# Designing a minibinder against a cupin from Pseudonocardia sulfidoxydans

Target cupin: MDYEQQDFASPTESREFPHGRLDLLRVAGADIGRLTLQPGWRWSDDVRPIAGTDLCEAPHFQYHVSGTLRVRTADGTEFDAVPGQVTALPSGHDAWVVGDDPVVVVDWWGASDYARGD

Starting binder: NSSSSNLSPEEREKYRRQALAIVLTLGILARENPRVAEDLATPELAEQIIAGYAKIQGNISPDELEEFARSFREARREVVAELRREAAAAQ

Predicted structure:
């Protein structure tokens, strides 16, 4: 079986925003993102000015590597995503880092357009 | 009305590559983080990912989901075996 091998130490693209960064790789023809989010990061504070929408509209399919990410969906539901969990988030959410540990999450959906100003 | 015959070779290849992209990404992470390697080695993570894939796709057919799932499980076995060989060689 053919496969590609890539390393997040040499990403194809990186995007920085307040309290965070996105490293992109292209794996098997798909854009795959790793988000590294520092304590104090909140999408509505740090990414919304770049994205231009009230809530994050990208659907996300994610694996949580470290830290705790609290998510609030448009219907007001809140939950914490913790290491080892897989999450499938619909469009229309806000999220923030809980506690003093940085969040690392991998995103297979929505990563290509994340924090893109254009 | 189920139409399992609608899955073309091109559609099969699409689901195979999407499954491969996810597994290879987990392999990259597993080489950096032993907990990811442990998770990838268990079938529970695979089933969570397959279920999440179905959810985010929305209206995926049973044949399309099975193609993704079969490809994912096969690629997972290959990556786990490779990680184990790498760990053994590093002794």
């Amino acid at each position: 079986m053919d496969y590609e091998q890539q390393d997040f130490a040499s990403p194809t693209e990186s995007r920085e925003f307040p309290h965070g960064r996105l490293d992109l790789l292209r794996v098997a023809g798909a854009d795959i993102g790793r988000l590294t989010l520092q304590p104090g990061w909140r999408w509505s504070d740090d990414v919304r000015p770049i994205a231009g929408t009230d809530l994050c509209e990208a659907p996300h399919f994610q694996y949580h590597v470290s830290g705790t990410l609290r998510v609030r969906t448009a219907d007001g539901t809140e939950f914490d995503a913790v290491p080892g969990q897989v999450t499938a988030l619909p469009s229309g959410h806000d999220a923030w880092v809980v506690g003093d540990d940085p969040v690392v999450v991998v995103d297979w959906w929505g990563a290509s357009d994340y924090a893109r100003g254009d | 009305n189920s139409s399992s015959s609608n899955l073309s070779p091109e559609e099969r290849e699409k689901y195979r590559r999407q499954a491969l992209a996810i597994v290879l990404t987990l392999g990259i992470l597993a080489r950096e983080n032993p907990r990811v390697a442990e998770d990838l080695a268990t079938p529970e993570l695979a089933e969570q990912i397959i279920a999440g894939y179905a959810k985010i796709q929305g209206n995926i057919s049973p044949d399309e989901l099975e193609e993704f799932a079969r490809s994912f499980r096969e690629a997972r076995r290959e990556v786990v075996a490779e990680l184990r060989r790498e760990a053994a060689a590093a002794q």

All structures and binding outcomes here were computed, and none was measured.

## Design 1

The binder replacement Gln48→Tyr, compared with the starting parent, was predicted to reduce affinity. In helix 3, glutamine had rested against the target's Val86. Tyrosine kept that contact, hydrogen-bonded to the Val86 backbone and reached the target's Gln85. These additions did not explain the decline, and the parent was kept.

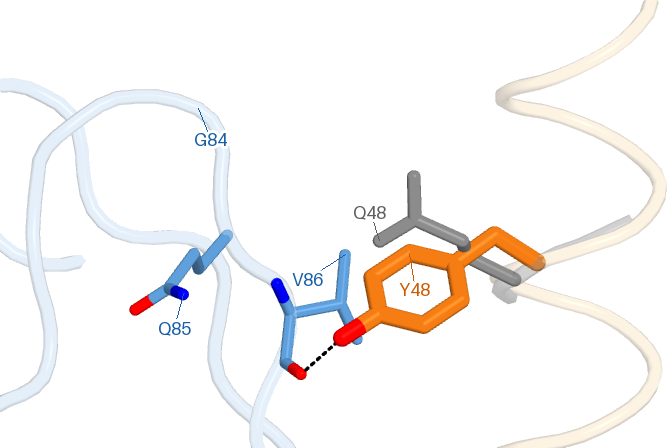
Gln48→Tyr near target Gln85 and Val86, with the old side chain gray, the new one orange and target residues blue. Dashes in these pictures mark polar contacts in a single prediction; the text counts only contacts that most of the models share.

## Design 2

Ala21→Phe tended to worsen modelled binding and was dropped. The helix 1 alanine had only grazed the target, whereas phenylalanine pressed against its Ala30, Ile32 and Trp108. However, binder Leu20 lost target Ala28, and binder Leu24 lost target Tyr3 and Val27. The bulky ring may have displaced its neighbors.

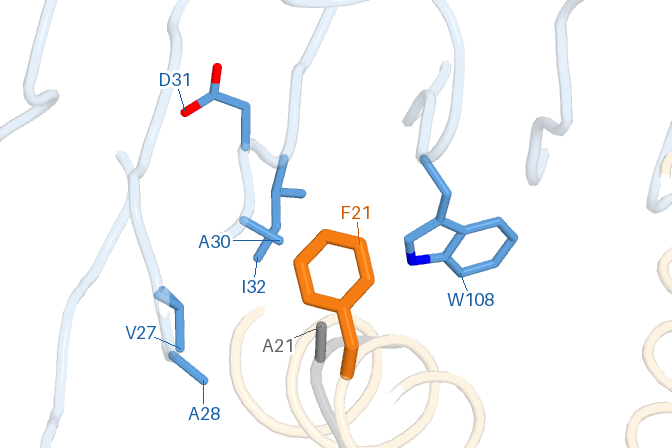
Ala21→Phe with target Ala30, Ile32 and Trp108.

## Design 3

In silico, Val36→Asp did not appreciably alter affinity, so the parent stayed. Like valine, the helix 2 aspartate lay against the target's Tyr63, and it added a hydrogen bond there. The cost of desolvating a carboxylate may have offset that bond.

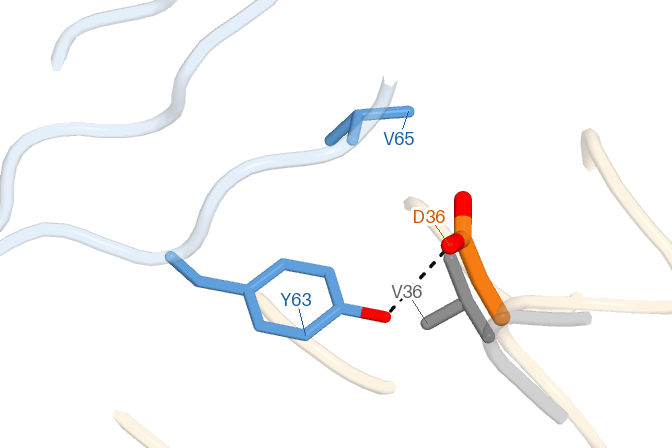
Val36→Asp with target Tyr63 and Val65.

## Design 4

Glu78→Leu seemed to leave predicted affinity where it was. Neither side chain made lasting target contact from helix 4, which probably explained the indifference, although binder Thr25 lost its packing with target Trp108. Leucine was not retained.

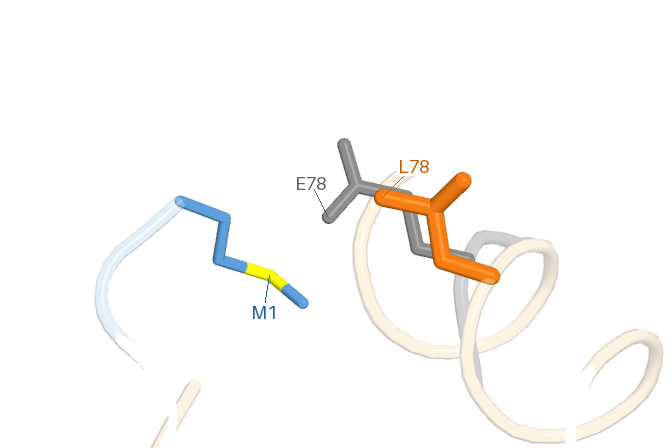
Glu78→Leu with target Met1.

## Design 5

Leu20→Met was predicted to preserve the parent's affinity and was not adopted. This helix 1 position kept the target's Ala28 and exchanged its Tyr3 for Met1, while binder Ile56 gained target Phe61. One hydrophobic arrangement apparently served as well as the other.

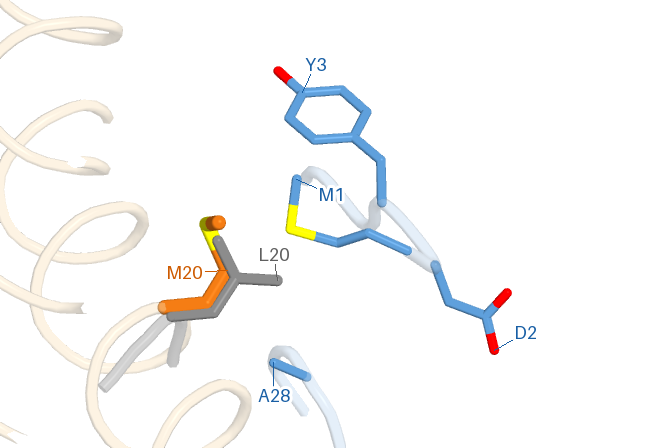
Leu20→Met with target Met1, Tyr3 and Ala28.

## Design 6

Together, Gln48→Glu, Tyr53→Leu and Gln57→Tyr tended to worsen computed binding and were discarded. Along helix 3, Glu48 scarcely reached the target's Val86, and Leu53 kept its Trp109 but lost Phe61. Tyr57 packed against and hydrogen-bonded to target Trp109, which glutamine had only brushed. Binder Thr25 also lost target Trp108. Thinner hydrophobic packing was a plausible cause, but no replacement could be singled out.

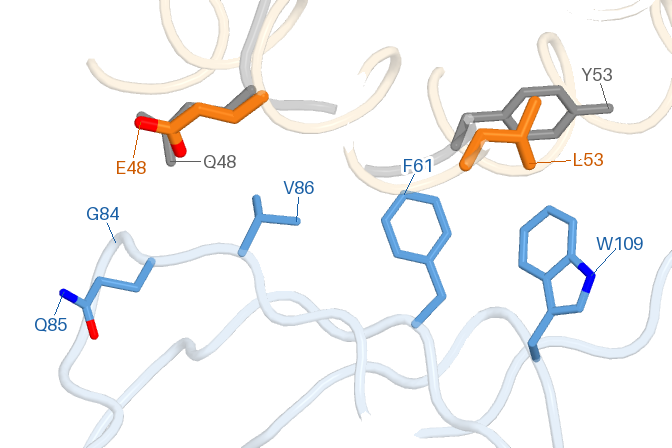
Tyr53→Leu and Gln48→Glu with target Phe61, Val86 and Trp109.

## Design 7

In silico, Val36→Met lowered affinity, and the parent was kept. Methionine still met the target's Tyr63, but binder Leu29 moved from target Phe8 to Val65, and binder Gln48 lost target Val86. Since aspartate had been tolerated, the longer side chain may have been the difficulty.

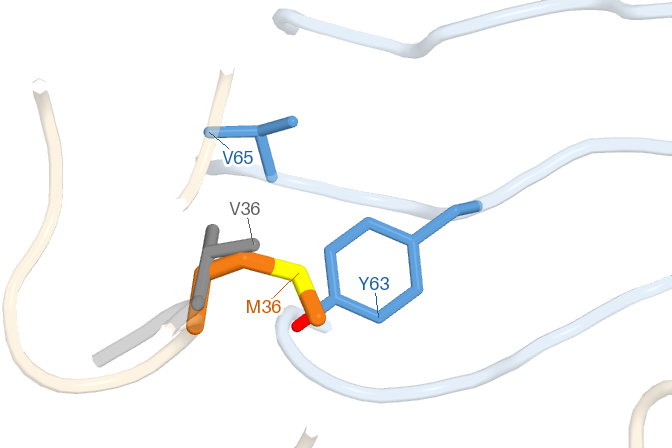
Val36→Met with target Tyr63 and Val65.

## Design 8

Gln48→Asn appeared to leave modelled affinity about level and was not carried forward. The shorter amide hardly reached the target's Val86, suggesting that glutamine's packing there had contributed little.

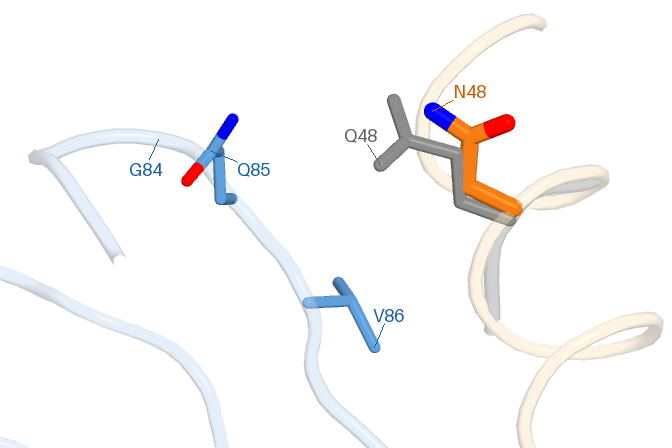
Gln48→Asn with target Gln85 and Val86.

## Design 9

Arg31→Lys, Tyr53→Phe and Gln57→Met were jointly predicted to preserve affinity, so the parent stayed. In helix 1, lysine skimmed the target's Gln5 as arginine had. Phe53 held target Phe61 and Trp109, suggesting that the tyrosine hydroxyl was dispensable, while Met57 made no lasting contact. Binder Ala75 and Glu78 gained target Met1.

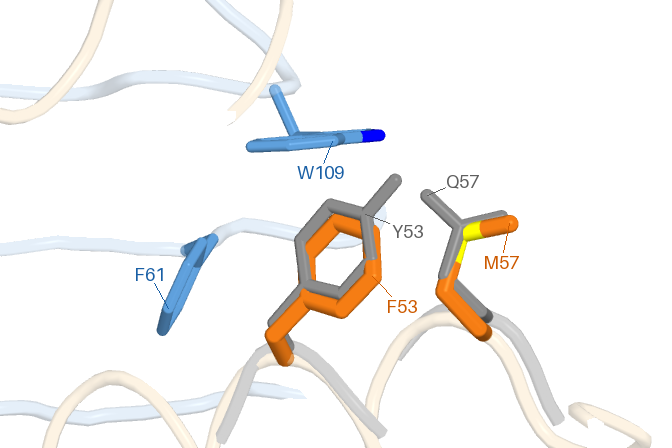
Tyr53→Phe and Gln57→Met with target Phe61 and Trp109.

## Design 10

The combination of Ile22→Trp, Leu45→His and Ile56→Val greatly worsened predicted binding and was rejected. In helix 1, Trp22 met the same target rings as isoleucine, Phe61 and Trp108. In helix 3, His45 kept target Tyr63 and added Val86, while Val56 left target Pro59 for Phe61 and Trp109.

Binder Ala21 gained target Val27, but binder Leu20, Leu29 and Gln48 lost target Ala28, Phe8 and Val86, respectively. Crowding by tryptophan or burial of polar histidine could have disturbed the fit, though neither was tested alone.

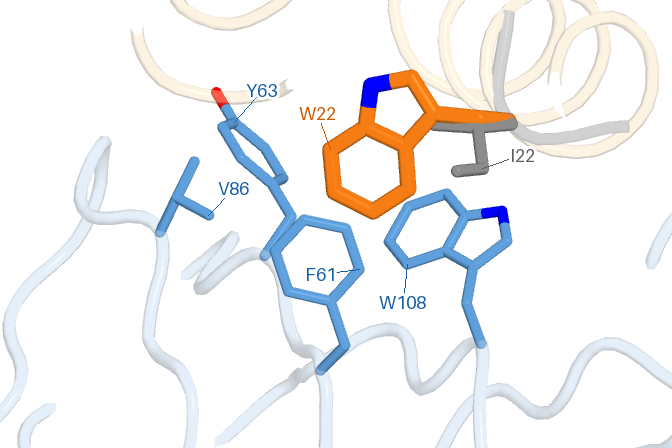
Ile22→Trp with target Phe61, Tyr63, Val86 and Trp108.

## Design 11

In silico, Arg35→Glu, Tyr53→Leu and Glu78→His together left affinity essentially unaltered, and none was kept. Glu35, in helix 2, gave up arginine's hydrogen bond to the target's Val65 backbone, and position 78 remained unengaged. This time Leu53 held both target Phe61 and Trp109, so an aromatic ring seemed unnecessary there.

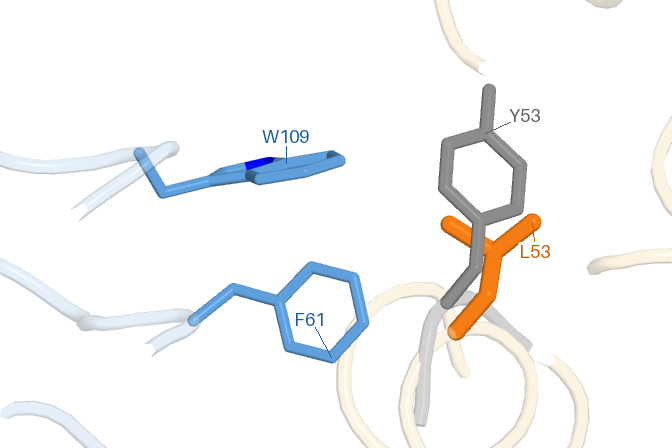
Tyr53→Leu with target Phe61 and Trp109.

## Design 12

Ile49→Val appeared to leave predicted affinity higher, and this design became the parent. In helix 3, isoleucine had contacted the target's Phe61 and Val86; valine kept only Phe61, while binder Ile28 gained target Asp7. The smaller side chain may have eased the fit in this background, but the contacts offered no clear explanation.

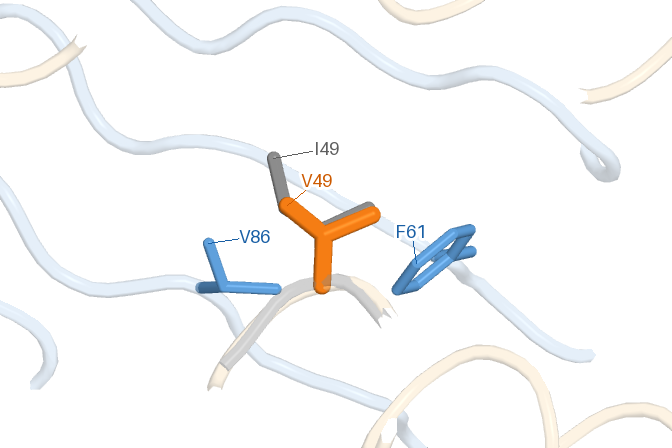
Ile49→Val with target Phe61 and Val86.

## Design 13

Ala21→Val, Gln48→Met and Ile56→Asn, compared with the new parent, were predicted to enhance affinity, and all were carried forward. Where alanine had made glancing contact, Val21 nestled against the target's Ala28, Ala30, Ile32 and Trp109, perhaps filling space without phenylalanine's bulk. Met48 kept target Val86, offering it a nonpolar partner.

Ile56 had simply leaned on target Pro59. Asn56 hydrogen-bonded to that residue's backbone and to target Trp109, and packed against Phe61, so an amide seemed to suit these loops. Binder Leu29 gained target Val65, while binder Ile28 lost target Asp7. The credit could not be divided among the replacements.

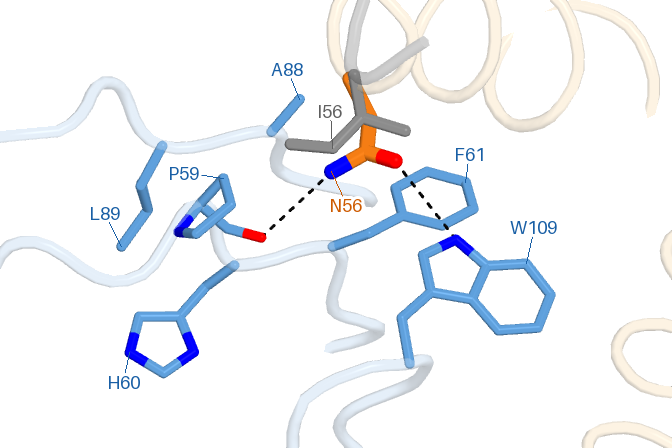
Ile56→Asn with target Pro59, Phe61 and Trp109.

## Design 14

The reversal Val49→Ile tended to leave modelled binding alone, so valine stayed. In this parent, valine only grazed the target's Phe61 and Val86. Isoleucine packed against its Val86 and Trp108, but binder Val21 lost target Ile32. Binder Ile28 and Arg35 regained target Asp7 and Val65, respectively. Valine's earlier advantage apparently depended on the surrounding residues.

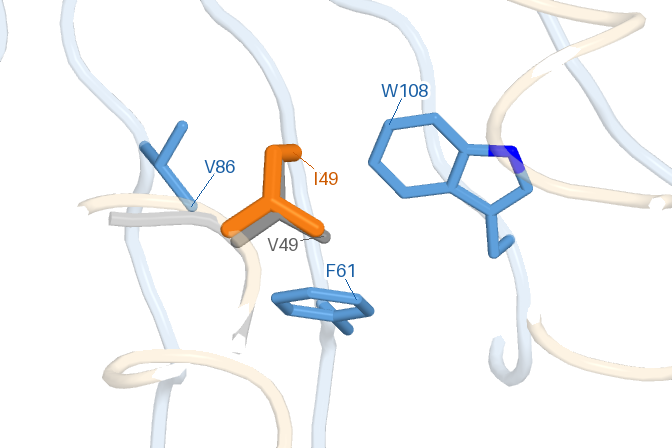
Val49→Ile with target Phe61, Val86 and Trp108.

## Design 15

In silico, Val36→Thr did not noticeably change affinity and was not adopted. Threonine, shaped much like valine, kept the target's Tyr63 and added a hydrogen bond to it, while binder Glu32 came near the like-charged target Asp7. As with aspartate, a compact polar residue seemed acceptable without being preferred.

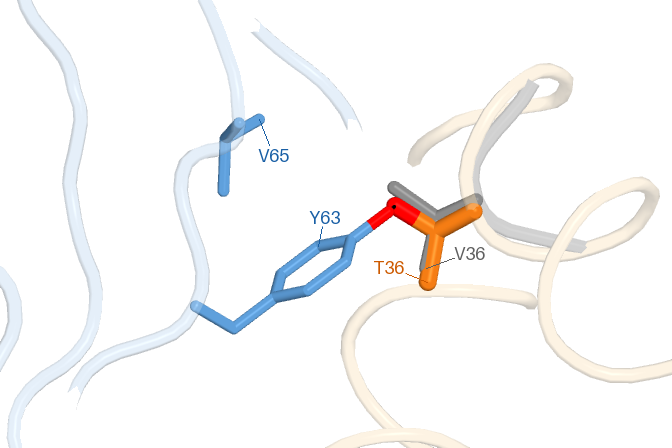
Val36→Thr with target Tyr63 and Val65.

## Design 16

Ile28→Met, Ala41→Lys and Glu44→Arg seemed to leave computed affinity where it was, and the parent was kept. In helix 1, methionine extended isoleucine's contact with the target's Phe8 to its Gln6, Leu25 and Val27. Positions 41 and 44, in helices 2 and 3, had no lasting target contact before or after. The broader packing brought no evident benefit in this combination.

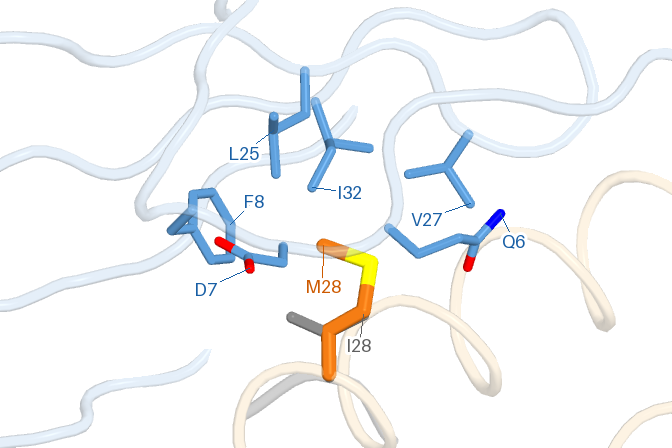
Ile28→Met with target Gln6, Phe8, Leu25 and Val27.

## The best design and what the target favored

Design 13 was the best overall. It carried Ala21→Val, Gln48→Met, Ile49→Val and Ile56→Asn, with a confidently modelled interface and better predicted binding than the start.

Final binder: NSSSSNLSPEEREKYRRQALVIVLTLGILARENPRVAEDLATPELAEMVIAGYAKNQGNISPDELEEFARSFREARREVVAELRREAAAAQ

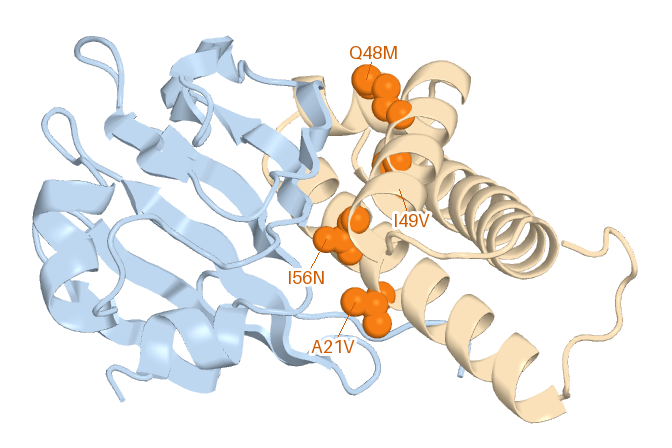
The final complex, with the target pale blue, the binder pale orange and side chains differing from the start as orange spheres.

The predictions favored moderately sized, mostly nonpolar side chains over the target's strands. In binder helix 1, Val21 met target Ala30 and Ile32, while Ile22, Thr25 and Leu26 gathered around target Trp108. Binder Ile28 and Leu29 covered target Phe8. Target Tyr63 was met by binder Leu26, Leu29 and Leu45, and by position 36, where compact valine, threonine or aspartate served. Binder Met48 lay on target Val86, position 49 accepted valine or isoleucine, and position 53 tolerated tyrosine, phenylalanine or leucine against target Phe61.

Polar contacts completed the interface. Binder Asn56 hydrogen-bonded to target Pro59 and Trp109, binder Asp39 hydrogen-bonded to target Tyr63, and binder Glu32 formed a salt bridge with target Arg34. The last two positions were never varied, and Val21, Met48 and Asn56 were supported only as a group.

The predictions disfavored phenylalanine at binder position 21, methionine at 36, tyrosine at 48 and, most strongly, Trp22, His45 and Val56 together. They favored a close fit that preserved neighboring contacts over added bulk.